Engineer: The target is a nucleotidyltransferase from Candidatus Aerophobetes bacterium Ae_b3a: MTQEEVLQIVIATLEKNNIPYMLTGAIAVNYYGRPRLTHGVDIILNIERKHIQSIVDAFHQEFYISLEGIEDAIRHRTAFNIIHNETGLKIDFWMLTDEEYDKTRFSRKKRQTIFDRGMHISSAEDIILIKLLWYKNSTSEKHIIDAEGILQVQGNSIDNNYLIKWAEKLSVRGILKKLLKTA

The starting minibinder is: MPEVFKSEEFDEKLVRFVRELLKDPSGLLEKTVKFIKENGVPNPTKREVQHVRFSAKLRAMVLRKRAQQ

This is the structural model for those sequences.
Amino acid sequence: MTQEEVLQIVIATLEKNNIPYMLTGAIAVNYYGRPRLTHGVDIILNIERKHIQSIVDAFHQEFYISLEGIEDAIRHRTAFNIIHNETGLKIDFWMLTDEEYDKTRFSRKKRQTIFDRGMHISSAEDIILIKLLWYKNSTSEKHIIDAEGILQVQGNSIDNNYLIKWAEKLSVRGILKKLLKTA
Amino acid sequence: MPEVFKSEEFDEKLVRFVRELLKDPSGLLEKTVKFIKENGVPNPTKREVQHVRFSAKLRAMVLRKRAQQ
């Protein structure tokens, strides 16, 4: 079994159980921007305590999964992971927060074909914005390189007005302005 | 995870590896192992091989889609 087949199974399971989700992070950077080795997959989940048992039942046989980890992630609106035992594919599930931007980017998810399966993935604009937020809150240049790469690769398909509106609200307008001048 | 896998140099070599795979996709597993060994990891784990192969397939799919535009 390959890691792309494992991802397909995880996505099919989420959809079968009517669990809202959105691919983000390094897989989305690769999809929209420049190449980067991925060591796992990031997925935003919109779940509640009532989903816990179905998630555990779906994954416990072939994946590392922690009931305490899921409960803690829901309580604190953080993350839990699963790790496929055979292939080592790691999936980080991030809890959707109640923040206005988080709800906005989740509502803008796109349906794209990834590994021959339809999957929900973040918009290119929202990956740029998330990378700017990470850059603002860290010293890592990797995030700005990723954002610049998406701007350059996507070109005229990017909604600059949407970017500027939310960069203002997220207090990253200065960073975005520099990238838009060089893009 | 070896530090070499985190470098920008490795990402560039991965792009070239994927371009060769698009020309001849046969033997993906063997080619992936050879690629890893040639780039400073002489005894890759099964998980390391899977991660590099996953990233290569993702990139190949993206490049194929962009070429069809």

All structures and binding outcomes here come from computation, and none is a measurement.

Is the variant with Phe10Met and Leu14Tyr predicted to be a better binder than the starting design?

Analyst: No, it is predicted to be worse. In the binder's first helix, Phe10 rests against the target's Leu37, while Met10 finds no lasting contact. Leu14 only grazes Leu37, whereas Tyr14 reaches both it and the target's Pro35. That gain may not make up for the lost phenylalanine ring, though the swaps cannot be judged separately. The starting design remains the parent, the base for further swaps.

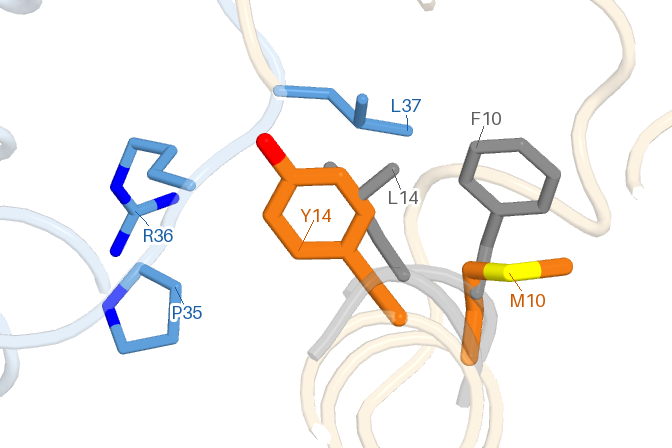
Leu14Tyr and Phe10Met near the target's Pro35, Arg36 and Leu37, with old side chains gray, new ones orange and target residues blue. Each close-up shows one of several predicted models, with close polar atoms joined by dashes; only those that persist from model to model count as bonds in the text.

Engineer: Rank Leu58Ala against the parent: which binds more strongly?

Analyst: The parent is predicted to, by a wide margin. Leu58, in the binder's third helix, sits against the target's Ile27, Asn30 and Phe115. With alanine, no reliable binding arrangement emerges, probably because a methyl group is too small to cover this largely hydrophobic patch.

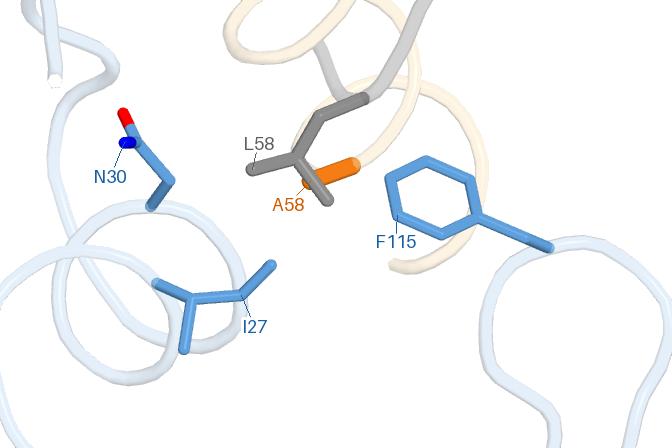
Leu58Ala with the target's Ile27, Asn30 and Phe115.

Engineer: If Phe54Tyr went into the binder, would the complex be more or less stable?

Analyst: Much less stable, as modelled. Phe54, a turn earlier on that helix, nestles among the target's Gln3, Glu4, Leu7, Val41 and Phe115. The tyrosine variant cannot be placed with confidence. The only addition is a hydroxyl, so I infer that a polar group at the ring's tip fits poorly there.

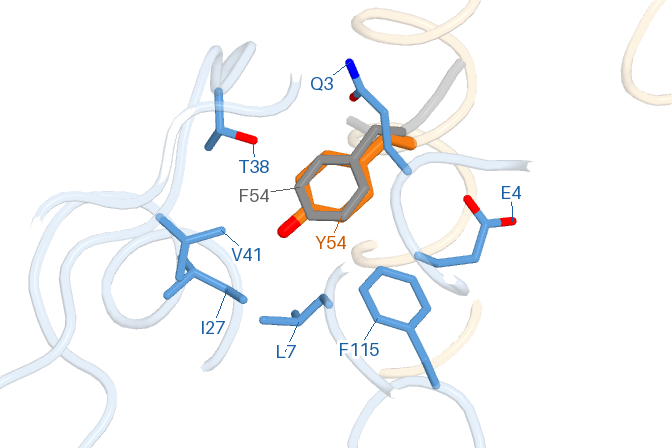
Phe54Tyr among the target's Gln3, Glu4, Leu7, Ile27, Thr38, Val41 and Phe115.

Engineer: Claim: Phe10Tyr with Ser55Gly improves on the parent. Agree or disagree?

Analyst: Disagree; predicted binding is far worse. In the parent, both residues touch the target's Leu37, and Ser55 also hydrogen-bonds to the target's Thr38, including its backbone. The variant has no dependable docking position. Glycine removes the serine hydroxyl and tends to loosen helices, but Tyr10 could share the blame.

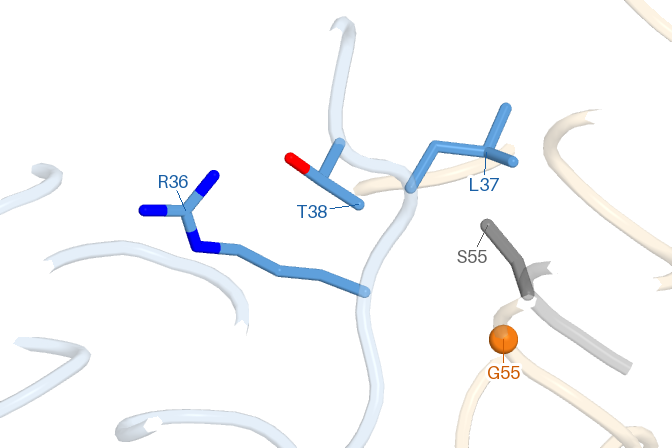
Ser55Gly beside the target's Arg36, Leu37 and Thr38.

Engineer: What is the expected effect of Thr32Ile?

Analyst: It is expected to enhance binding, so this variant becomes the parent. Position 32 lies in the binder's second helix, and neither residue keeps a contact with the target. Elsewhere, the binder's Asp11 now touches the target's Arg36, while the binder's Arg59 loses its hydrogen bonds to the backbone of the target's Asn30 and Gly33. These shifts don't clearly explain the gain.

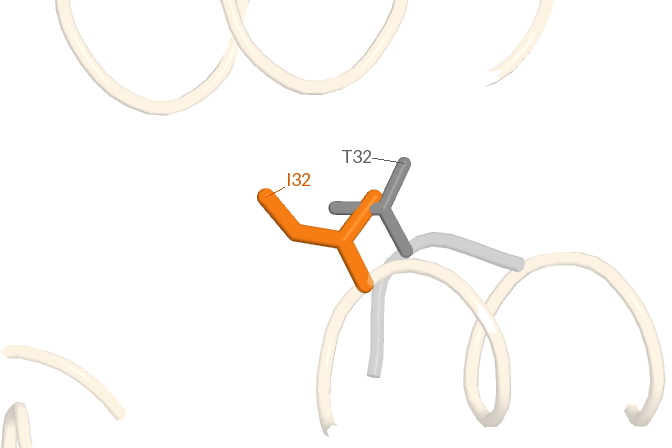
Thr32Ile, with no target residue close enough to draw.

Engineer: Would Val62Ile make a stronger or a weaker candidate?

Analyst: Weaker, the prediction suggests. Val62, in the binder's third helix, touches the target's Tyr31, and isoleucine reaches Asn30 as well. However, the binder's Arg66 loses a hydrogen bond to the backbone of the target's Tyr32. The extra bulk may nudge the end of the helix out of place. Valine stays.

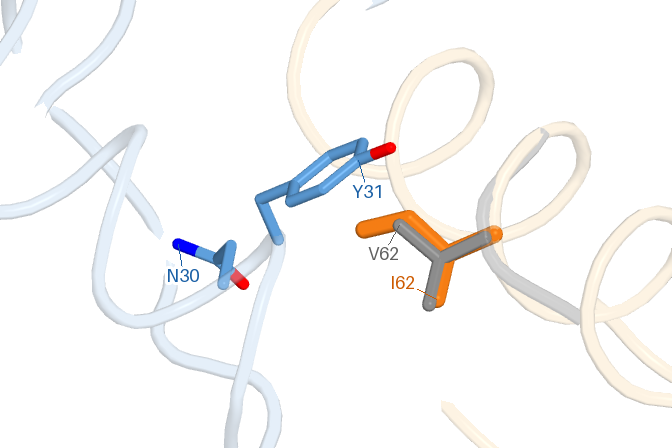
Val62Ile next to the target's Asn30 and Tyr31.

Engineer: Is Arg53Lys with Leu58Val predicted to bind better?

Analyst: No, far worse, with no trustworthy placement on the target. The parent's Arg53 touches the target's Thr2 and forms a salt bridge with its Glu4. Lysine keeps the charge, while valine shortens the reach of position 58 toward the target's Ile27, Asn30 and Phe115. Given the alanine result, I suspect the valine, but this pair doesn't isolate it.

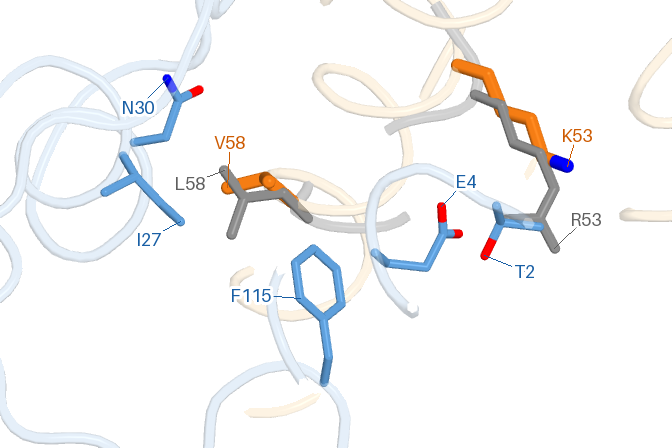
Leu58Val and Arg53Lys with the target's Thr2, Glu4, Ile27, Asn30 and Phe115.

Engineer: How does Arg59Ile rank against the parent?

Analyst: The variant is predicted to bind much more strongly and becomes the new parent. Arg59, in the third helix, is by now touching only the target's Pro35. Isoleucine lies against both Pro35 and Arg36. The binder's Leu14 also gains contact with the target's Leu37, and its Arg66 bonds to the target's Asn30 backbone, though its Val62 slips off the target's Tyr31. A compact hydrophobic side chain probably suits this loop better than a long, charged one without a bonding partner.

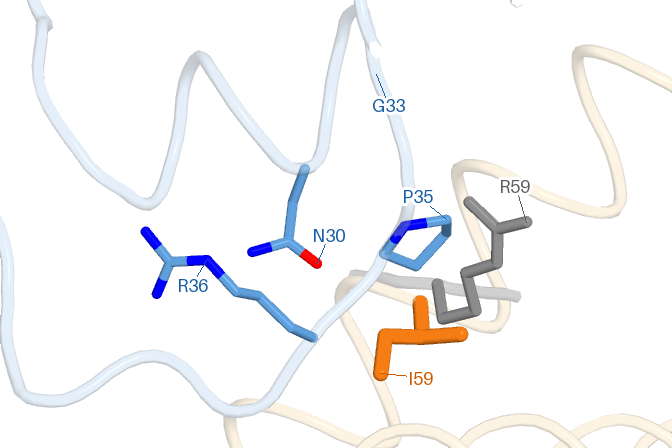
Arg59Ile near the target's Asn30, Gly33, Pro35 and Arg36.

Engineer: With Met61Glu, would the complex be more or less stable?

Analyst: About equally stable in the prediction. The binder's Met61 leans on the target's Tyr31 and Ile114. Glutamate keeps Ile114 and hydrogen-bonds to the target's Phe115 backbone, but loses Tyr31, as does the binder's Lys65 in its packing. The polar gain seems to offset the lost packing, and the parent keeps methionine.

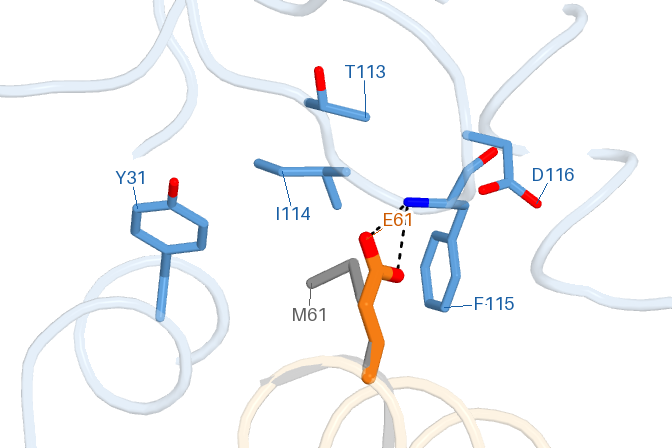
Met61Glu beside the target's Tyr31, Thr113, Ile114, Phe115 and Asp116.

Engineer: Suppose I claim Arg66Phe makes a better binder. Do you agree?

Analyst: I disagree; it is predicted to bind far worse. Near the end of the binder's third helix, Arg66 hydrogen-bonds to the backbone of the target's Asn30, Tyr31 and Gly33 and touches its Val153. Phenylalanine keeps only Val153, and the binder's Ile59 loses the target's Arg36. Backbone carbonyls here likely need the hydrogen-bond donors that arginine offers and phenylalanine lacks.

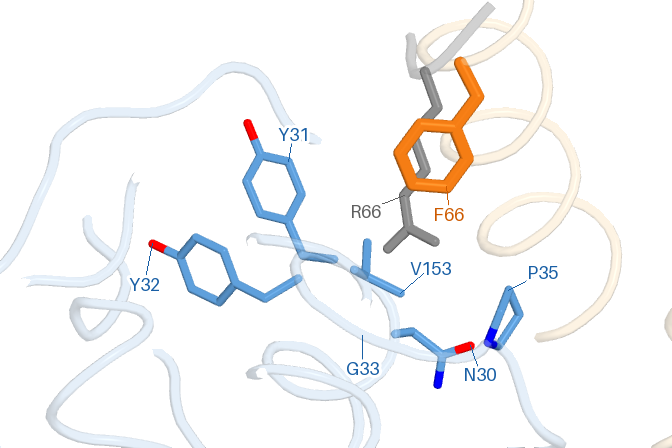
Arg66Phe with the target's Asn30, Tyr31, Tyr32, Gly33, Pro35 and Val153.

Engineer: What should Leu58Tyr do to binding?

Analyst: It is expected to have little effect. Tyrosine keeps leucine's contacts with the target's Ile27, Asn30 and Phe115, adds Tyr31 and Ile114, and hydrogen-bonds to the Ile27 backbone. The site evidently has room for a ring, and the hydroxyl finds a partner. The added contacts bring no predicted advantage, so leucine stays.

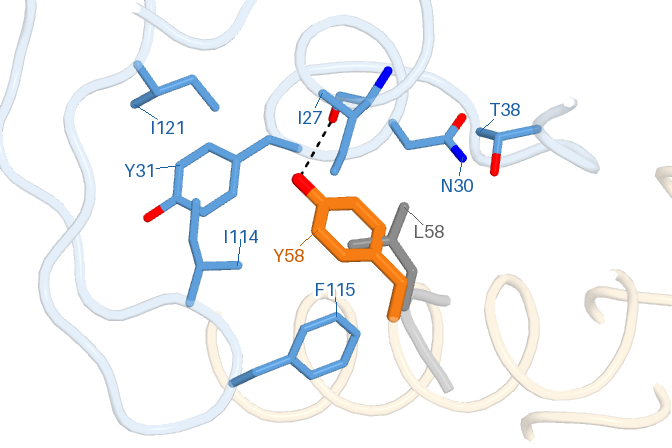
Leu58Tyr among the target's Ile27, Asn30, Tyr31, Thr38, Ile114, Phe115 and Ile121.

Engineer: Would Val62Tyr with Arg66Tyr be a stronger or a weaker candidate?

Analyst: Much weaker, as computed. The binder's Val62 only brushes the target's Asn30, Tyr31 and Pro35, while Tyr62 settles against Pro35. Tyr66 keeps the target's Val153 and hydrogen-bonds to its Gln154, but arginine's backbone bonds vanish, and the binder's Ile59 again loses the target's Arg36. The binder's Lys57 gains a salt bridge to the target's Glu4, without rescuing the variant. The likeness to Arg66Phe points to the missing arginine, although Tyr62 may contribute.

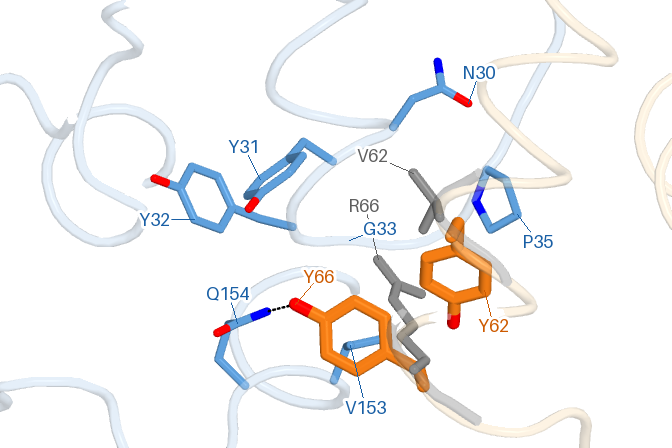
Arg66Tyr and Val62Tyr near the target's Asn30, Tyr31, Tyr32, Gly33, Pro35, Val153 and Gln154.

Engineer: Is His51Ser predicted to give a better binder?

Analyst: No, a comparable one. His51, early in the binder's third helix, touches the target's Leu37 and His39 and hydrogen-bonds to its Thr38 backbone. Serine keeps the bond and gives up the packing, which suggests the histidine ring is dispensable. The parent is unchanged.

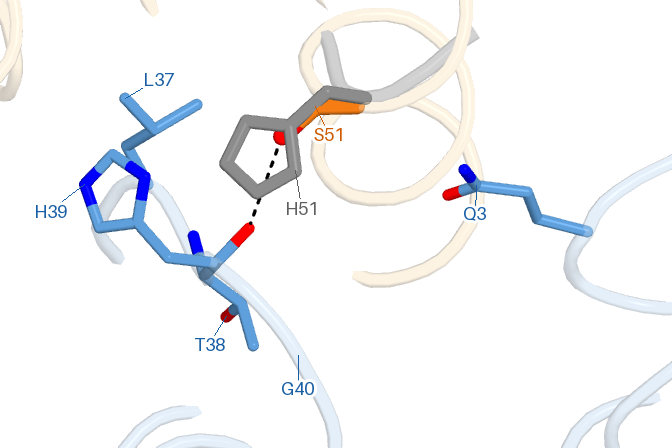
His51Ser beside the target's Gln3, Leu37, Thr38, His39 and Gly40.

Engineer: Which binds more strongly, the parent or a variant with His51Val and Phe54Trp?

Analyst: The variant is predicted to, and it becomes the parent. Val51 keeps the contacts with the target's Leu37 and His39 but drops the bond to Thr38. Trp54 retains all of phenylalanine's partners, extends to the target's Thr38, Gly40 and Leu89, and hydrogen-bonds to the Gly40 backbone, while its own backbone bonds to the target's Gln3. Farther off, the binder's Lys6 and Glu8 engage the target's Lys142 and Ile145, respectively, while the binder's Arg47 lets go.

Tryptophan plausibly fills the pocket better, with a ring NH placed to find a partner where tyrosine's hydroxyl may not. Still, neither swap appears alone, so the credit belongs to the pair.

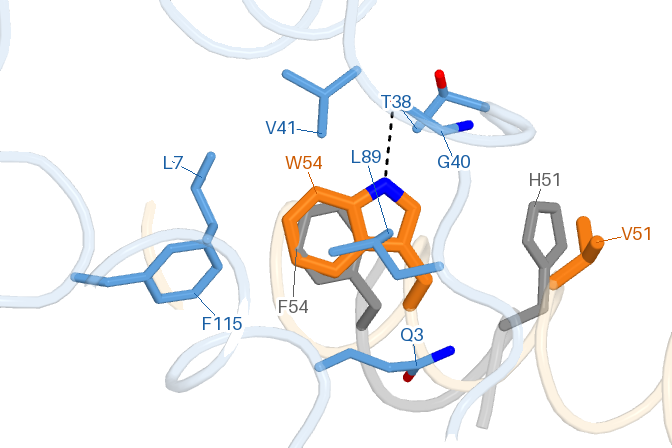
Phe54Trp and His51Val with the target's Gln3, Leu7, Thr38, Gly40, Val41, Leu89 and Phe115.

Engineer: Would Leu58Glu make the complex more or less stable?

Analyst: Far less stable, by prediction. Leucine still covers the target's Ile27, Asn30 and Phe115, whereas the glutamate variant yields no credible bound arrangement. Burying a charge against that patch is probably costly, so the swap is dropped.

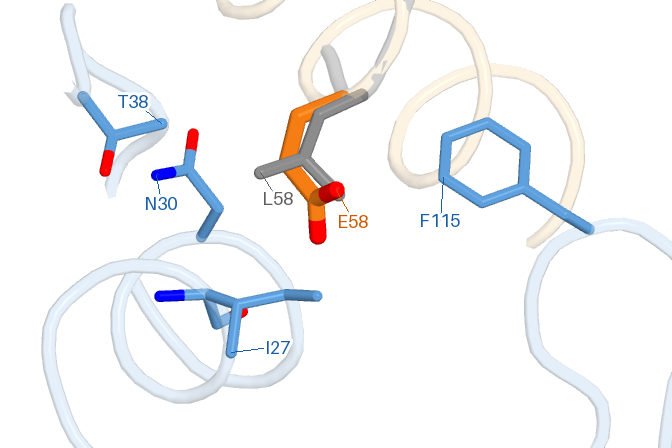
Leu58Glu, laid onto the parent's pose, with the target's Ile27, Asn30, Thr38 and Phe115.

Engineer: Which design comes out best overall?

Analyst: The one carrying Thr32Ile, His51Val, Phe54Trp and Arg59Ile. It is predicted to bind far better than the starting design, with a confidently modelled interface.

Its sequence is: MPEVFKSEEFDEKLVRFVRELLKDPSGLLEKIVKFIKENGVPNPTKREVQVVRWSAKLIAMVLRKRAQQ

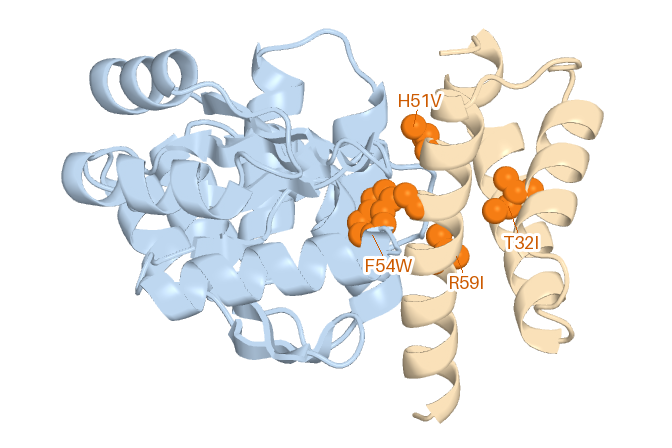
The final complex, with the target pale blue, the binder pale orange and side chains that differ from the start as orange spheres.

Engineer: What does this target want from a binder?

Analyst: The predictions favor an interface carried by the binder's third helix. They favor a large aromatic at 54, in the pocket by the target's Leu7, Val41 and Phe115, with tryptophan alongside Val51 doing best. Position 58 needs a sizeable, uncharged side chain, leucine or tyrosine, against the target's Ile27 and Phe115. Isoleucine suits position 59 against the target's Pro35 and Arg36, and arginine suits 66, bonding to the target's backbone around Tyr31. The binder's Phe10 and Ser55, both against the target's Leu37, are worth keeping, though each is only changed as part of a pair. Positions 51 and 61 look more tolerant, and Ile32 helps without touching the target.

The predictions argue against tyrosine at 54, small or acidic residues at 58, aromatics at 66 and probably extra bulk at 62. Added contacts alone are no guarantee of better predicted binding, especially when they cost hydrogen bonds to the target's backbone near the end of the helix.